How does a small protein grip a surface that mixes greasy methionine, leucine and aromatic side chains with acidic groups and exposed loop backbone? That is the problem posed by this site on the SpoIIAA-like protein of Dielma fastidiosa, approached here with a 90-residue minibinder.

Target sequence: MYLIDLVCFDDLSVKQCRIETEEAKDEFLVHCLFDERAVIGIGDSMFTAFQKLMDQLYSMHYGMNCQGAKQNAMQSAMAYASDKIYLLTLGQQAMKKDLVSMFEPVELTMYCRSDEQLEYAQQWLASL

Starting binder: MSEFLKQLLEDLKRAGHNHVELKGAVAKMMKENAGVDPSKADSMTPEEIIRAAVKYAASPERAFKKLKNILLVPEEHQEELRRAVEEARS

The predicted pose of the binder on its target:
């Protein structure tokens, strides 16, 4: 269970949400609970489930103030079941110091969708 | 196939976007290194993709680097990956 801020794009208001994660058979579920709402991302990995959640919230005009919402966030294939992701830096190998929890709170000024995270990872691969 | 590569295969089945990136890299290797039709990668299973990445890379070191970077293999597992790639290629 984690607590993070959601920022509404329309008026910049902030709501705190509760993040709850679940592994069910071959799926991961990331629940975002705020007020009387529940938004759920489902995926084959924890980060994919998070990305589905992030994209849904984005379409609802909410940004997630956590590390996993950064454009440079990407999860190791070997860490599919964990909350850990790498924050990628162009031109640099992914190292242990770059590992953070995708649910770790952080204030963001820019919000993106999962396809932008994929594009960044592709730029990162090309920079190596 | 070593146990490490088998485990990596199971992980890859769950890492959808990493699978897409690896498939693209394999297609490029097939074309550039072996003159094989790169569209053949489109229908490969995750196991075939891993085997192809090892097979079609220009060297074991090149295969290791591609797998390591595309799959974001943690530092503590990189030497095991290197050994597994070298074994699979020998």
């Amino acid at each position: 269970m984690y607590l993070i801020d959601l920022v509404c794009f329309d008026d910049l208001s902030v709501k705190q949400c509760r993040i709850e994660t679940e592994e069910a058979k071959d799926e991961f579920l990331v629940h975002c609970l705020f007020d009387e709402r529940a938004v759920i991302g489902i995926g084959d990995s924890m980060f994919t489930a998070f990305q589905k959640l992030m994209d849904q919230l984005y379409s609802m005009h909410y940004g997630m103030n956590c590390q996993g919402a950064k454009q440079n966030a990407m999860q190791s294939a070997m860490a599919y079941a964990s909350d850990k992701i790498y924050l990628l830096t162009l031109g640099q190998q992914a190292m242990k110091k770059d590992l953070v929890s995708m649910f770790e709170p952080v204030e963001l000024t820019m919000y993106c969708r999962s396809d932008e995270q994929l594009e960044y990872a592709q730029q990162w691969l090309a920079s190596l | 196939m070593s146990e490490f590569l088998k485990q990596l295969l199971e992980d890859l089945k769950r890492a959808g976007h990493n699978h897409v990136e690896l498939k693209g890299a394999v297609a490029k290797m097939m074309k550039e290194n072996a003159g094989v039709d790169p569209s053949k990668a489109d229908s490969m299973t995750p196991e075939e993709i891993i085997r192809a990445a090892v097979k079609y890379a220009a060297s074991p070191e090149r295969a290791f680097k591609k797998l390591k970077n595309i799959l974001l293999v943690p530092e503590e597992h990189q030497e095991e990956l290197r050994r597994a790639v070298e074994e699979a290629r020998s």

All structures and binding effects here are model predictions, and experiments might show otherwise. Each variant makes one substitution in the baseline, the best binder so far, and is compared with it.

## Position 21

What happens when E21L replaces a glutamate in binder helix 2 with leucine?

Result: The substitution is predicted to improve binding greatly. Glu21 hydrogen-bonds to target Gln122; leucine gives up that bond but lies against target Met74, Leu118, Gln122 and Leu125. A hydrocarbon side chain probably suits this largely nonpolar patch better than a charge. Binder Asn18 also gains a hydrogen bond to the target backbone, while binder Glu75 loses one. E21L enters the baseline.

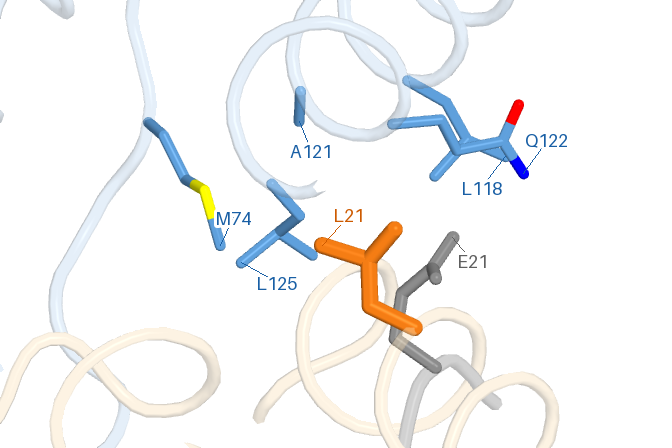
E21L, with the old side chain gray, the new one orange, and target Met74, Leu118, Gln122 and Leu125 blue. Dashes in these pictures mark polar contacts in a single prediction; only those that persist from model to model count as bonds in the text.

## Position 72

How does L72F, which puts an aromatic ring in a binder loop, fare?

Result: It is predicted to impair binding severely. Leu72 nestles among target Met74, Ser76, Tyr86 and Trp124. Phenylalanine also reaches target Leu88 and Ala94, but binder Arg14 loses its salt bridge and binder Leu21 loses some packing. The bulkier ring may shift the whole binder. Leu72 stays.

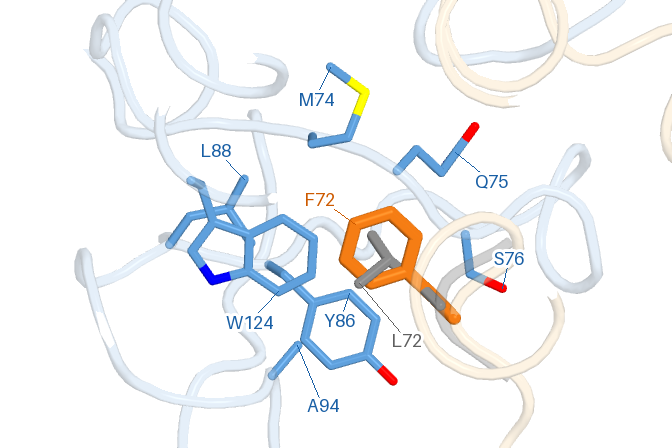
L72F among target Met74, Ser76, Tyr86, Leu88, Ala94 and Trp124.

## Position 14

What follows when R14Q places a neutral amide in binder helix 1?

Result: This variant is predicted to impair binding. Arg14 forms a salt bridge with target Asp26, whereas glutamine hydrogen-bonds to target Tyr80 and the backbone of target Asp44. These bonds apparently cannot replace a positive charge beside two aspartates, and arginine is kept.

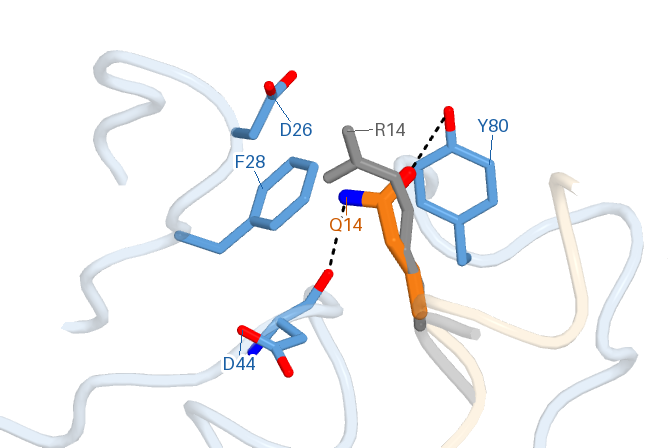
R14Q beside target Asp26, Phe28, Asp44 and Tyr80.

## Position 17

What does H17M do by exchanging histidine for methionine in binder helix 2?

Result: Binding is predicted to improve. His17 rests against target Ser114 and Leu118, while methionine meets target Met74, Gln117 and Leu118. Its flexible, nonpolar chain plausibly extends the hydrophobic cluster around binder Leu21. H17M is carried forward.

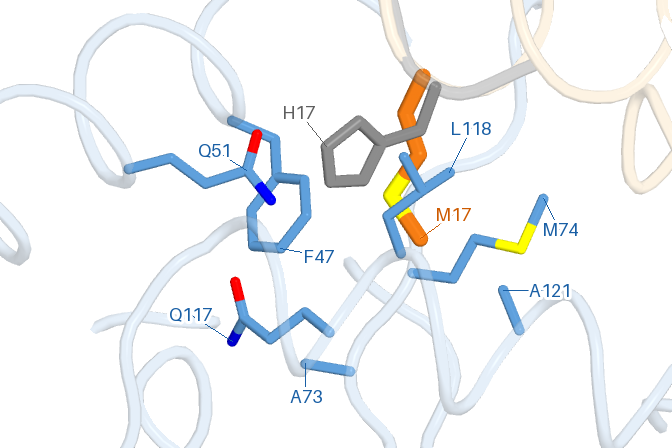
H17M with target Phe47, Met74, Gln117 and Leu118.

## Position 42

Does D42E, lengthening an acidic side chain in binder helix 3, matter?

Result: Predicted binding is essentially unchanged. Neither residue makes lasting contact with the target, and the charge is the same. The baseline retains Asp42.

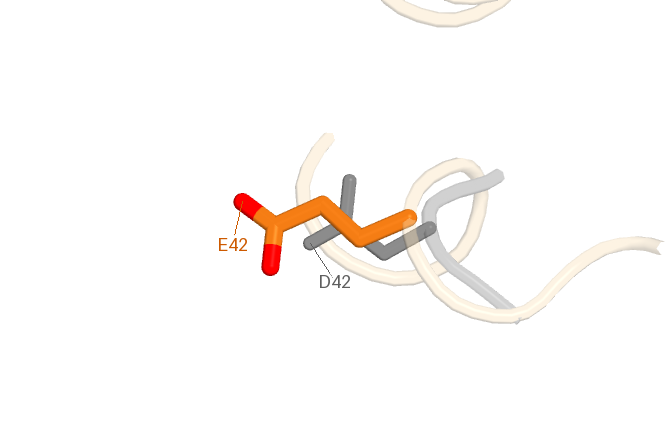
D42E, with no target residue near enough to draw.

## Position 71

What is the effect of L71F in binder helix 5?

Result: Phenylalanine is predicted to impair binding. The Leu71 backbone hydrogen-bonds to target Ser76 and Ala77, and only the Ala77 bond survives. Binder Leu8 and Asp11 also lose touch with target Met78, suggesting that the ring disturbs how the binder sits along this loop. Leu71 remains.

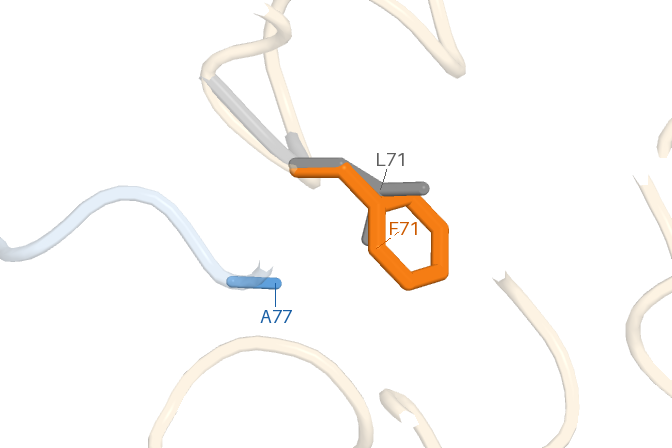
L71F next to target Ala77.

## Position 18

How does the design respond to N18K, a longer, charged side chain in binder helix 2?

Result: The change is predicted to impair binding sharply. Asn18 hydrogen-bonds to the backbone of target Gln75 and touches target Ala77. Lysine does both and adds target Ser76, yet binder Val20 and Leu21 lose hydrophobic contacts. Accommodating the longer chain may displace helix 2, and Asn18 is retained.

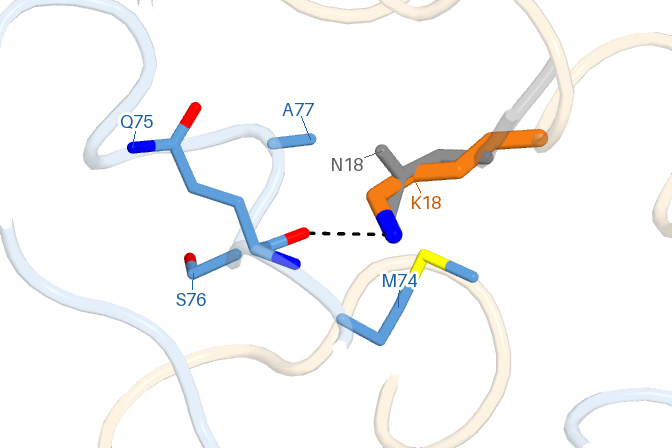
N18K along target Met74, Gln75, Ser76 and Ala77.

## Position 63

What comes of adding nonpolar bulk to binder helix 5 with A63L?

Result: Modelled binding stays about level. Neither alanine nor leucine steadily reaches the target, so the added bulk seems to have nothing to engage. The substitution is not adopted.

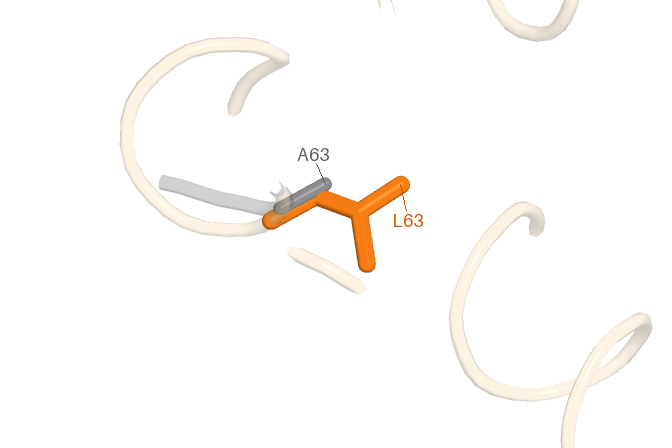
A63L, with no target residue within drawing range.

## Position 19

What if H19L swaps a histidine in binder helix 2 for leucine?

Result: Leucine is predicted to improve binding. Neither residue has a persistent target contact, so the contacts do not explain the gain. Leucine's strong helical tendency might steady helix 2, though that is conjecture. H19L joins the baseline.

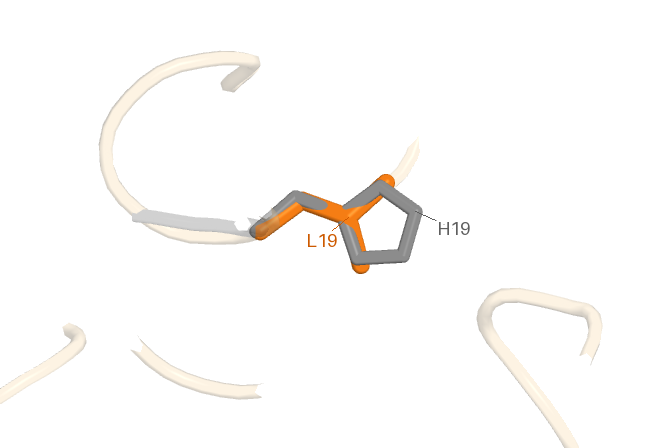
H19L, with no target residue close enough to appear.

## Position 72, glycine

What happens when L72G removes this binder side chain altogether?

Result: Removal is predicted to impair binding greatly. Leucine's packing against target Met74, Gln75, Tyr86 and Trp124 disappears, as does its backbone hydrogen bond to target Ser76. Glycine only grazes target Ser76 and Met78, probably leaving the pocket empty and the loop looser. New contacts from binder Arg62 and Lys65 do not compensate, so the baseline stands.

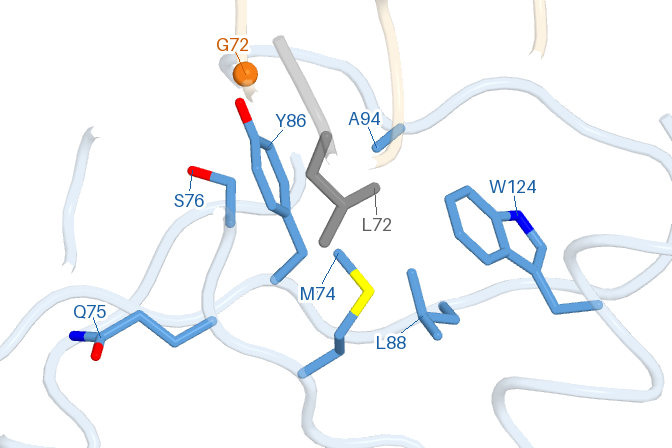
L72G amid target Met74, Gln75, Ser76, Tyr86 and Trp124.

## Position 72, methionine

How does L72M, offering an unbranched nonpolar chain, compare?

Result: Methionine is predicted to impair binding heavily. It still touches target Met74, Ser76 and Tyr86, but loses target Gln75, Trp124 and the hydrogen bond to Ser76. Together with phenylalanine and glycine, this suggests a pocket that selects for leucine's size and branched shape. Leu72 is kept.

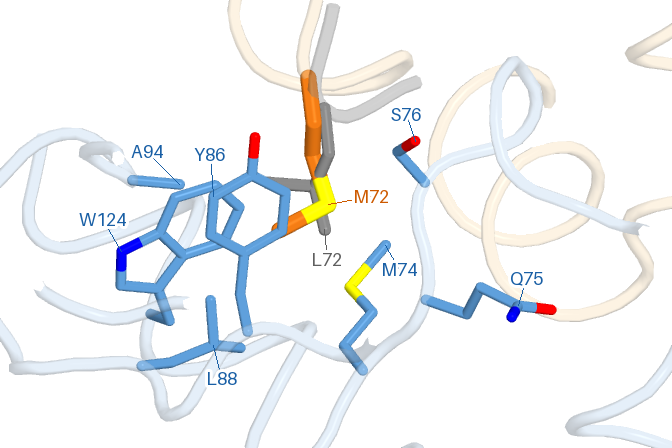
L72M surrounded by target Met74, Ser76, Tyr86 and Trp124.

## Position 18, methionine

What does N18M do by replacing the binder's amide with a nonpolar chain?

Result: It is predicted to impair binding by a wide margin. Methionine lies against target Met74, Ser76 and Ala77 but forfeits the hydrogen bond to the target Gln75 backbone. Since lysine keeps that bond and also fares badly, asparagine's compactness probably matters alongside its polarity. Asn18 stays.

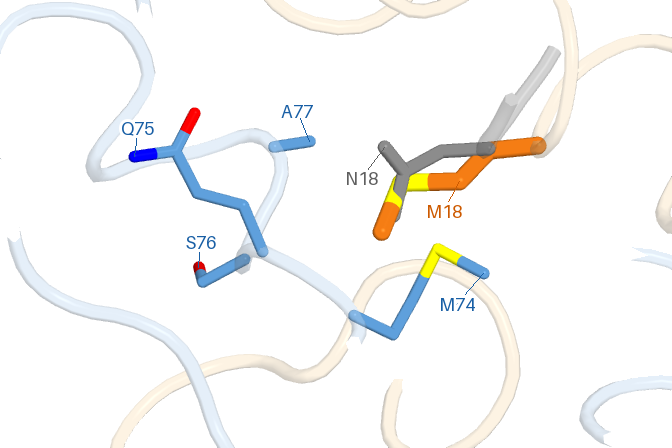
N18M beside target Met74, Gln75, Ser76 and Ala77.

## Position 75

Does shortening an acidic side chain in binder helix 6 with E75D have an effect?

Result: No appreciable change in binding is predicted. In this baseline Glu75 only brushes target Met95 and Lys96, and aspartate makes no stable contact, so there appears to be little to lose. Glu75 remains.

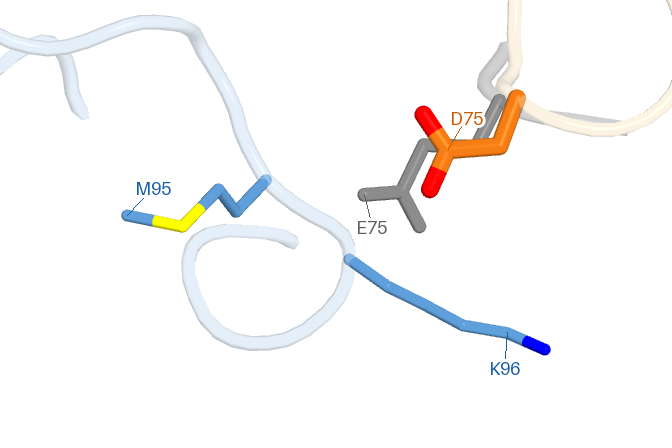
E75D near target Met95 and Lys96.

## Position 14, lysine

What follows from R14K, which trades one positive binder residue for another?

Result: Binding is predicted to hold about steady. In the current baseline, Arg14 hydrogen-bonds to the backbones of target Asp26 and Asp44. Lysine lacks these bonds but still leans on target Asp44 and Tyr80, which suggests that charge matters more than the particular bonds. The baseline keeps arginine.

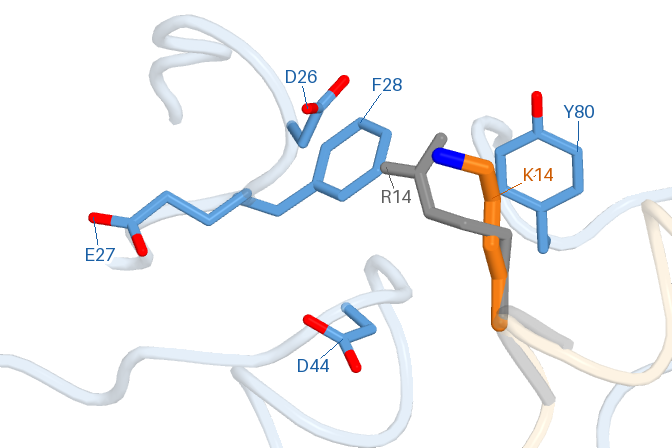
R14K with target Asp26, Glu27, Asp44 and Tyr80.

## Position 8

How does L8F, an aromatic substitution in binder helix 1, turn out?

Result: The ring is predicted to impair binding strongly. Both residues contact target Met78, but with phenylalanine, binder Phe4 loses its own contact with Met78 and binder Arg14 loses both bonds to the target backbone. Crowding may push helix 1 out of position. Leu8 is retained.

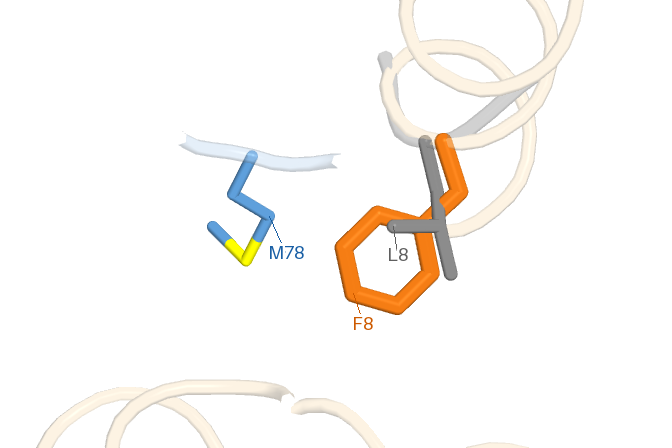
L8F against target Met78.

## Position 14, alanine

What happens when R14A trims the binder's arginine to a methyl group?

Result: Alanine is predicted to impair binding. It still touches target Asp44 and Tyr80, but loses target Asp26 and both hydrogen bonds. Because lysine does without those bonds at no evident cost, the missing charge is the likelier cause, as with glutamine. Arg14 stays.

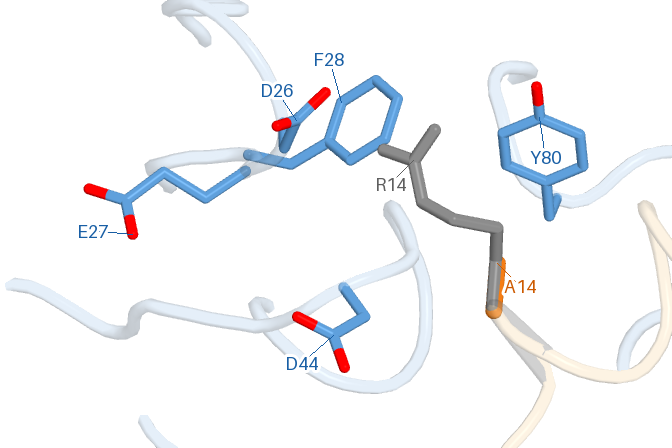
R14A near target Asp26, Glu27, Asp44 and Tyr80.

## The resulting design

The best design combines H17M/H19L/E21L and is predicted to bind far better than the starting binder, with a confidently modelled interface.

Final binder: MSEFLKQLLEDLKRAGMNLVLLKGAVAKMMKENAGVDPSKADSMTPEEIIRAAVKYAASPERAFKKLKNILLVPEEHQEELRRAVEEARS

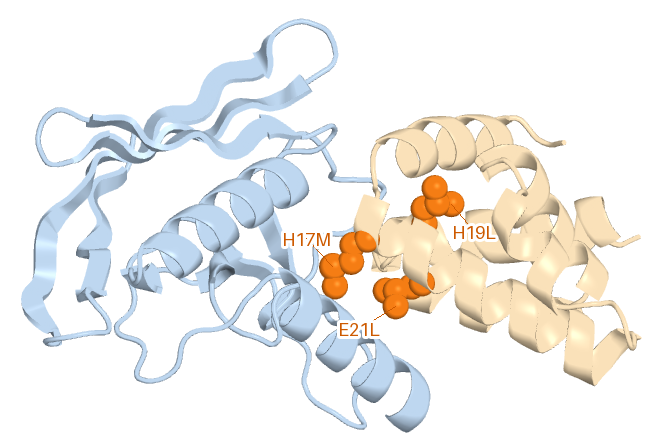
The whole final complex, with the target pale blue, the binder pale orange and the H17M/H19L/E21L side chains as orange spheres.

What does this target want from a binder? The predictions favor nonpolar side chains at binder positions 17 and 21, covering the patch around target Met74 and Leu118, and leucine at 72, in the pocket lined by target Tyr86 and Trp124. Along the target loop from Gln75 to Met78, they favor hydrogen bonds from the binder's compact Asn18 and the backbone of its Leu71 and Leu72, with binder Leu8 among the residues surrounding target Met78. Binder position 14 does best with a positive side chain, arginine or lysine, near the target's aspartates. Away from the interface, leucine is preferred to histidine at binder position 19.

The predictions argue against phenylalanine at binder positions 8, 71 and 72, glycine or methionine at 72, long side chains at 18, and neutral ones at 14.